# Editing a minibinder against a Brevundimonas DOMON-like protein

Our target was a DOMON-like domain-containing protein from Brevundimonas.

Target sequence: MELTPHPRSVAGPIRRISVEATRLGADRLALRYRVEGDIVRLFVPEPAPAARTDELWKRTCFEAFVRVGDSADYYEFNLAPSSRWAAYQFRGYRGEMADADVDTPEIASAADGERFELTALIDVSRLARLDPEADWTLAVSTVIEDVDGQVSHWALAHPSPFPDFHHAQSFVLDLPAPEHP

Starting binder: RDFLDDPADRLAAPWFRDSVNRYVAGARRRAGDTGPPPRLRVVVRRPPGPPSVRVFDDRGRLAMVFYPNSERFIRAAEVFARLDPRARLVLER

None of these binders was made or tested; every structure and binding outcome was a computed prediction.

## Round 1: Y23I

We began with Y23I, in the binder's first helix, and predicted binding was weaker. The tyrosine had lain against target A110, A111, D112, R115 and E117, hydrogen-bonding to E117 and the A110 backbone. Isoleucine made no lasting contact, probably because it was too short to reach that patch. We kept the starting design.

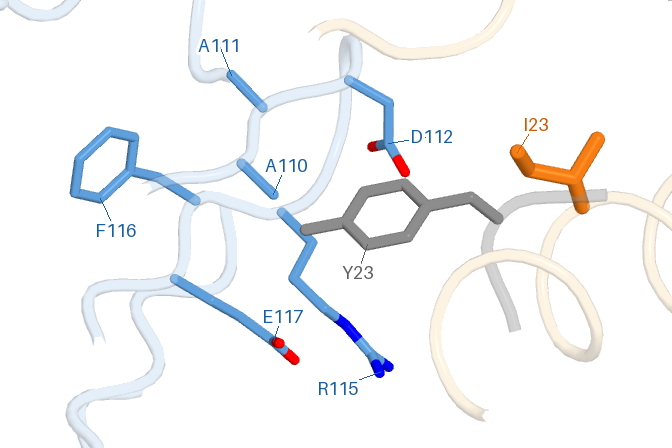
Y23I beside target A110, A111, D112 and R115 to E117, with the old side chain gray, the new one orange and target residues blue. The close-ups each come from a single predicted structure, whose polar contacts are dashed; the text goes by what most predictions agree on, which may be fewer bonds.

## Round 2: V65W

V65W, on the binder's third strand, underperformed in silico. Valine and tryptophan made the same backbone hydrogen bond with target A111, so the larger side chain found no new partner. Elsewhere, binder S19 lost its hydrogen bond to target E117, which may have contributed.

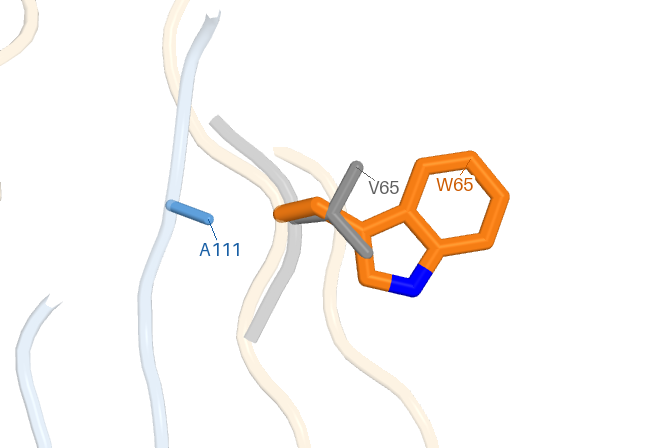
V65W beside target A111.

## Round 3: L11Q and S19K

Next came L11Q with S19K, both in the first helix, and the pair came out far behind in the prediction. L11 had touched target L24, and S19 had hydrogen-bonded to target E117. The variant could not be placed reliably on the target, and either edit could have been responsible.

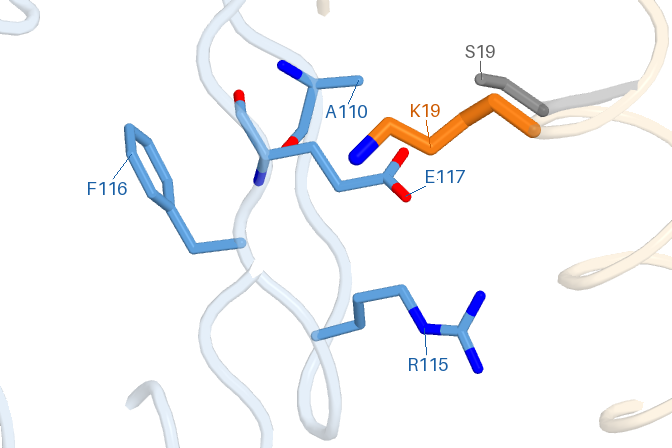
S19K laid onto the earlier pose, near target A110, R115, F116 and E117.

## Round 4: N69A

With N69A, in the loop after the third strand, predicted affinity was lower. Asparagine had nestled against target S83, E106 and I107 and hydrogen-bonded to the P105 and I107 backbone. Alanine touched target T104 and bonded to E106 through its own backbone, while the whole binder shifted. The asparagine's amide had plausibly helped hold the binder in register.

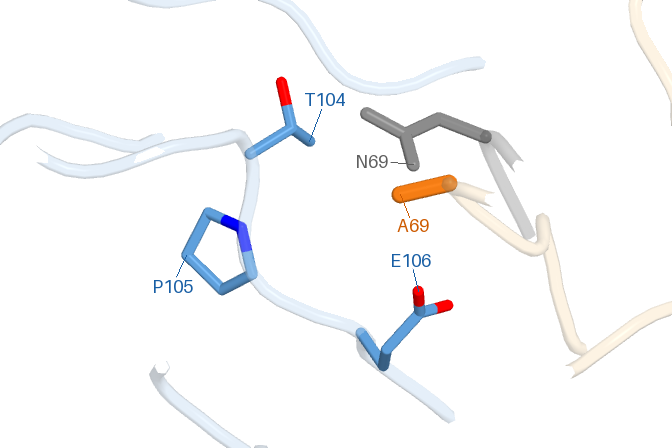
N69A near target T104, P105 and E106, with the old binder laid onto the new pose.

## Round 5: S19T and V65F

Together, S19T and V65F were predicted to weaken binding. Threonine only grazed target A110 and E117, giving up serine's hydrogen bond, while phenylalanine merely preserved the backbone bond to target A111. Again a ring at position 65 added no contact, though we could not separate the edits' effects.

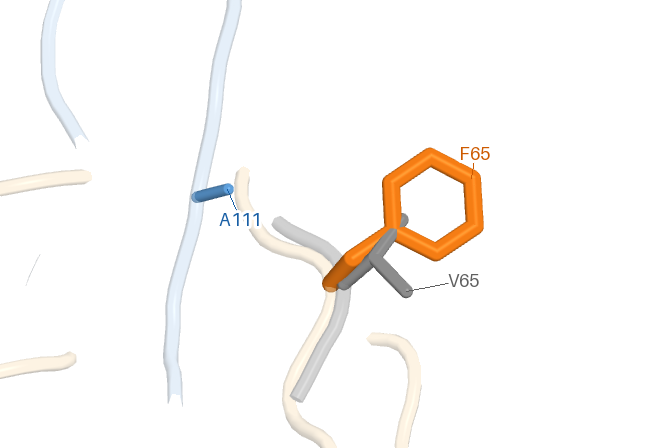
V65F beside target A111.

## Round 6: Y23R and P68Q

Y23R with P68Q underperformed badly in silico. Yet the contacts looked attractive: arginine formed salt bridges with target D112 and E117, and glutamine settled against A108. Meanwhile, binder R30, F66 and F73 lost contacts with target D112, A108 and I107, respectively. Perhaps those losses outweighed the gains, but neither edit could be singled out.

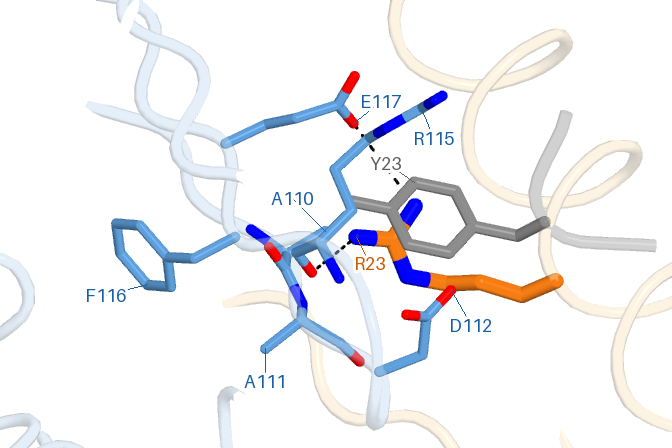
Y23R beside target A110, A111, D112 and R115 to E117.

## Round 7: A63L

A63L, on the third strand, left predicted binding about the same. Both side chains only brushed target D112, suggesting a position at the rim of the interface. Binder Y23 lost its hydrogen bond to target E117 at no evident cost. We stayed with alanine.

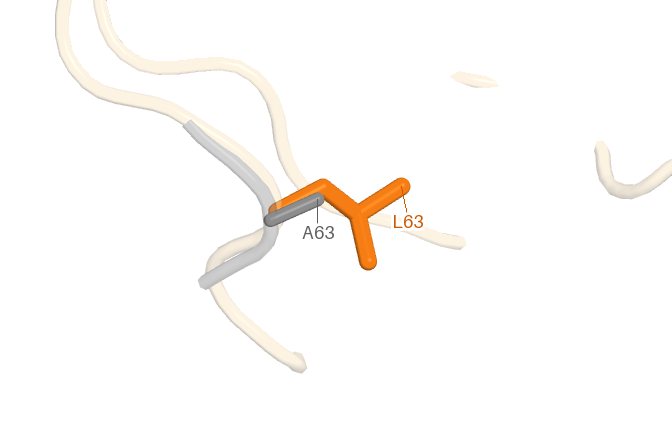
A63L, with no target residue close enough to be drawn.

## Round 8: L11D

For L11D, predicted binding was far weaker, and no dependable bound arrangement emerged. Leucine had rested on the hydrophobic target residue L24, a poor partner for a carboxylate. Together with round 3, this suggested that position 11 needed a nonpolar side chain, whether for the interface or for the binder's own fold.

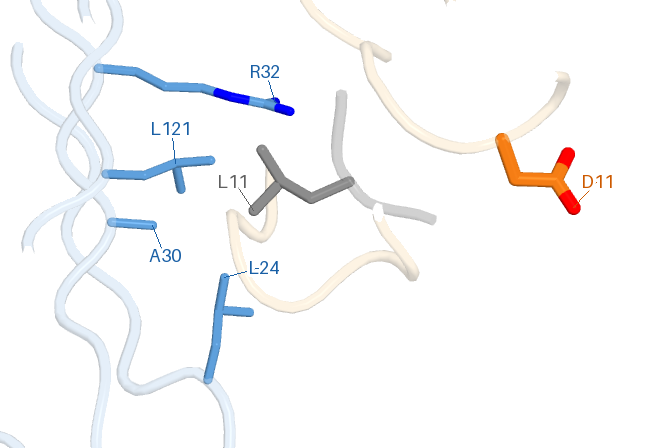
L11D laid onto the earlier pose, near target L24, A30, R32 and L121.

## Round 9: N69H and F73V

The combination of N69H and F73V came out far behind in the prediction, with no trustworthy placement. It replaced both the hydrogen-bonding asparagine and a ring on the binder's second helix that had covered target E106, I107, A108, T119 and L121. Histidine may have fitted poorly, valine may have been too small, or both.

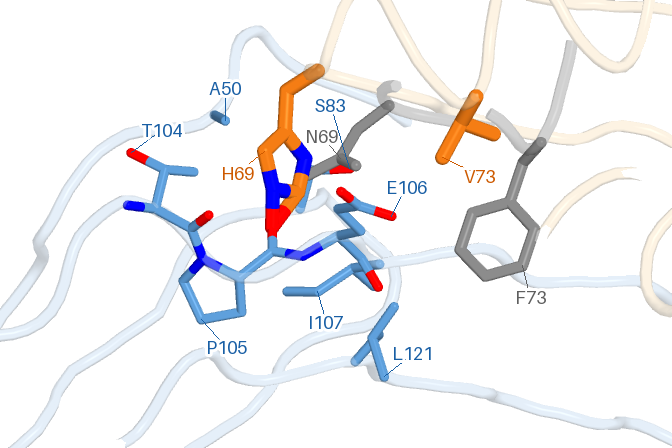
N69H and F73V with target A50, S83, T104 to I107 and L121.

## Round 10: P68R

P68R, on the third strand, was predicted to weaken binding greatly. Proline had only skimmed target I107 and A108, so its contacts did not explain why the variant had no convincing pose. Its rigid backbone may have helped position neighboring binder N69, an idea also consistent with round 6.

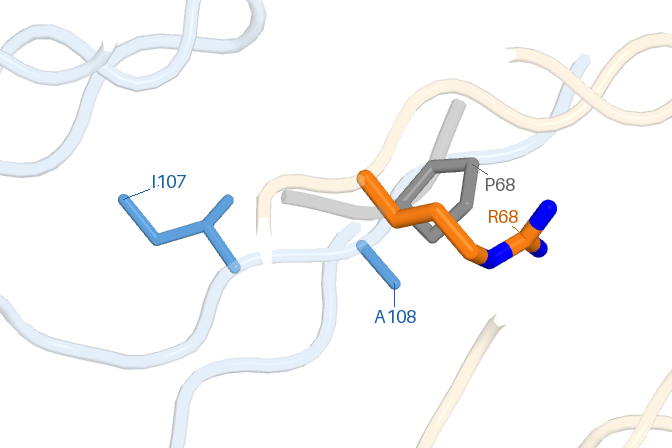
P68R beside target I107 and A108.

## Round 11: M64R

Predicted affinity fell with M64R, on the same strand. Methionine had leaned on target A110; arginine instead formed a salt bridge with target D112, close to the like charge of R115. Binder Y23 also lost its hold on target A110 and A111, so the new ion pair apparently cost useful packing. The starting binder remained the best design so far.

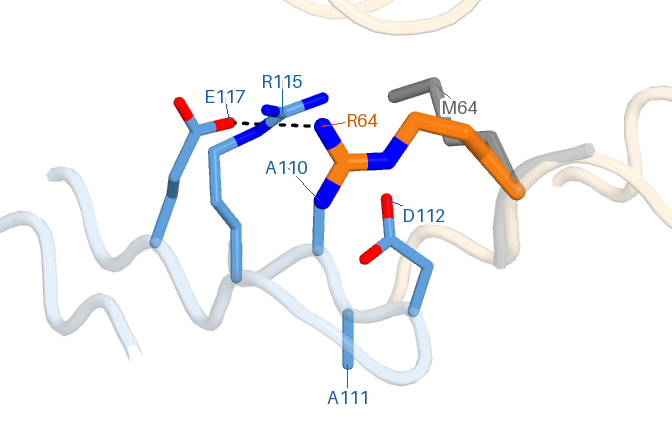
M64R near target A110, A111, D112, R115 and E117.

## Round 12: Y23F

Y23F came out ahead in the prediction and became the best design so far. Phenylalanine gave up tyrosine's hydrogen bonds but still covered target A110, A111, D112, R115 and E117. Nearby, binder D18 and R22 gained packing against target R32 and R34, respectively. Set beside isoleucine and arginine, this suggested that the ring was what mattered, and that the hydroxyl's bonds had not repaid the cost of removing it from water.

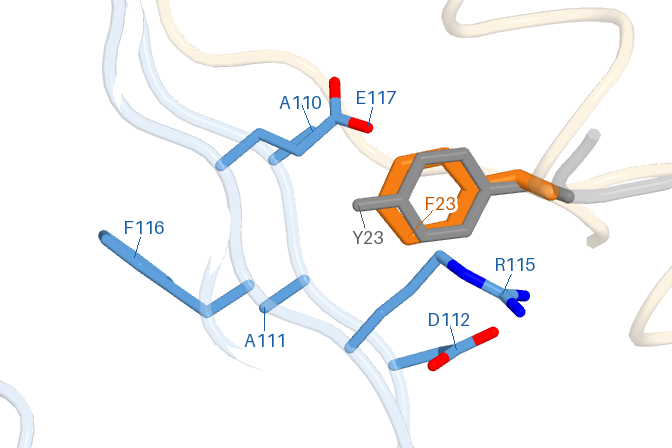
Y23F beside target A110, A111, D112 and R115 to E117.

## Round 13: W15E and R30Y

On that new background, the first-helix edits W15E and R30Y underperformed in silico and were dropped. Tryptophan had spanned target A30, L31, R32 and T119, whereas glutamate reached only R32. Tyrosine could not replace arginine's salt bridges to target D112 and E114. Either the lost packing or the lost charge pairing could have explained the result.

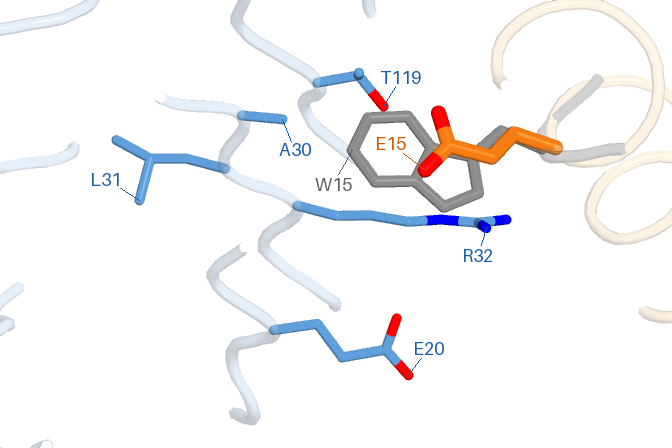
W15E near target E20, A30, L31, R32 and T119.

## Round 14: P14A and F66Y

P14A with F66Y outperformed the best design so far in silico, and both were carried forward alongside Y23F. On the third strand, tyrosine touched target A110 as well as the A108 that phenylalanine had reached. Position 14 made no steady contact either way, but alanine suits a helix better than proline, and neighboring binder W15 gained contact with target A120. Either edit might have supplied the benefit.

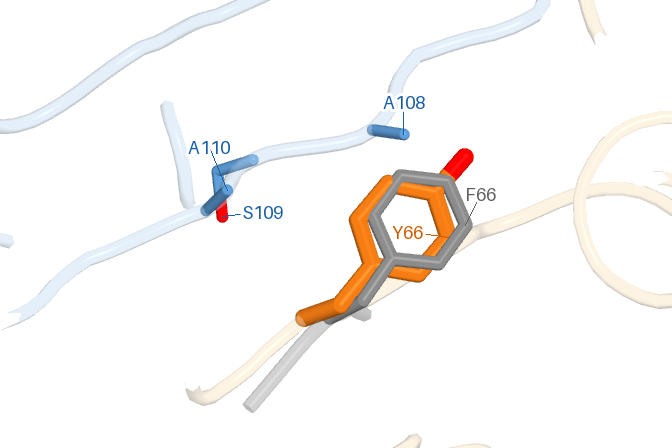
F66Y beside target A108, S109 and A110.

## Round 15: G26W and R30N

Predicted binding was weaker with G26W and R30N, both in the first helix. Tryptophan reached target R34, R115 and E117, where glycine had hardly touched R115, but asparagine lost the salt bridges to target D112 and E114. The binder shifted, and its W15 left target A30 and L31. Added bulk or lost charge may have displaced it, and we kept neither edit.

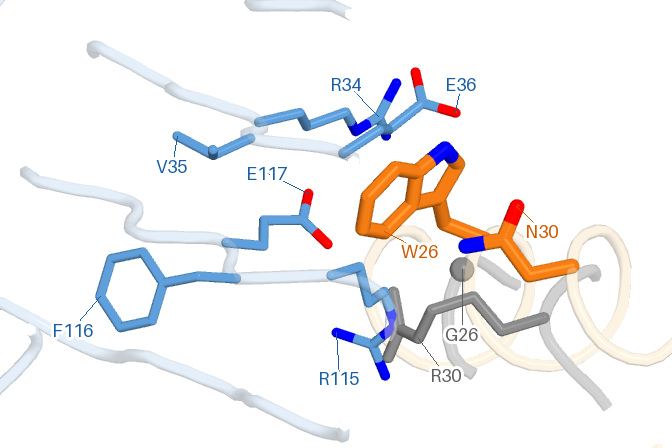
G26W and R30N near target R34 to E36 and R115 to E117, with the old binder laid onto the new pose.

## Round 16: Y67T

Y67T, on the third strand, came out about level in the prediction and was not adopted. Like tyrosine, threonine touched target P47 and kept the backbone hydrogen bond with S109. Strand pairing seemed to matter more here than the ring.

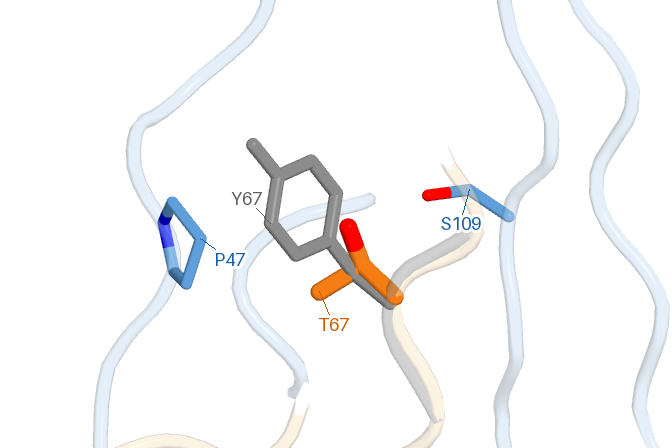
Y67T beside target P47 and S109.

## Round 17: A8K

With A8K, early in the first helix, predicted affinity was essentially unchanged. Lysine kept alanine's contact with target R28 and added L24, but brought positive charge near R28, which lost its salt bridge to binder D6. Gains and losses may have cancelled, and alanine stayed.

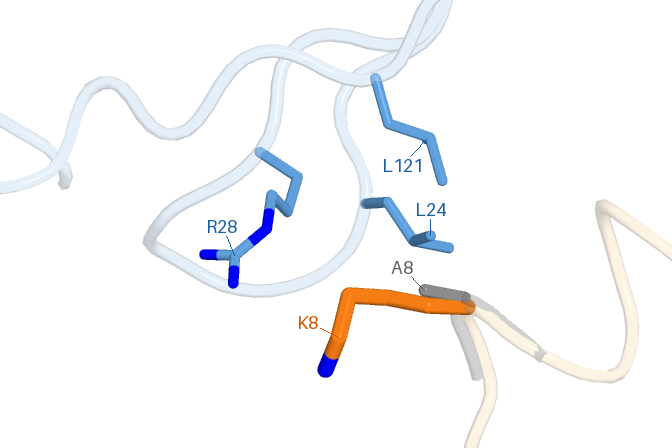
A8K near target L24, R28 and L121.

## The final design and what the target favored

The best design overall carried P14A, Y23F and F66Y, and it came out far ahead of the start in the prediction, with a confidently modelled interface.

Final binder: RDFLDDPADRLAAAWFRDSVNRFVAGARRRAGDTGPPPRLRVVVRRPPGPPSVRVFDDRGRLAMVYYPNSERFIRAAEVFARLDPRARLVLER

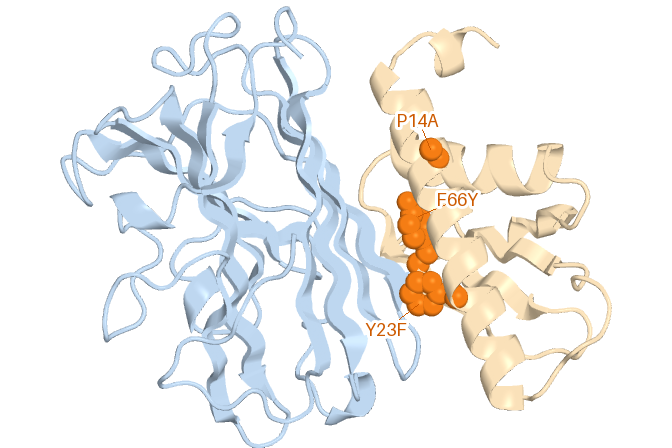
The final complex, with the target pale blue, the binder pale orange and the side chains changed by P14A, Y23F and F66Y as orange spheres.

So what did this target want? The predictions favored backbone pairing along target I107 to A111 through binder positions 65, 67 and 69, with asparagine at 69. Around that seam they favored broad packing from binder W15, F23, M64, Y66 and F73, with phenylalanine preferred to tyrosine at 23. Polar partners completed the preferred interface: binder S19 with target E117, binder R30 with target D112 and E114, and binder D18 with target R32 and R34.

The predictions argued against polar replacements for binder L11, arginine at 64 or 68, and large rings at 65. Variants that gave up binder W15, R30 or F73 also fell behind, although those edits were only tried in pairs. Above all, the predictions favored preserving the packing and backbone register over adding a salt bridge or bulk that disturbed them.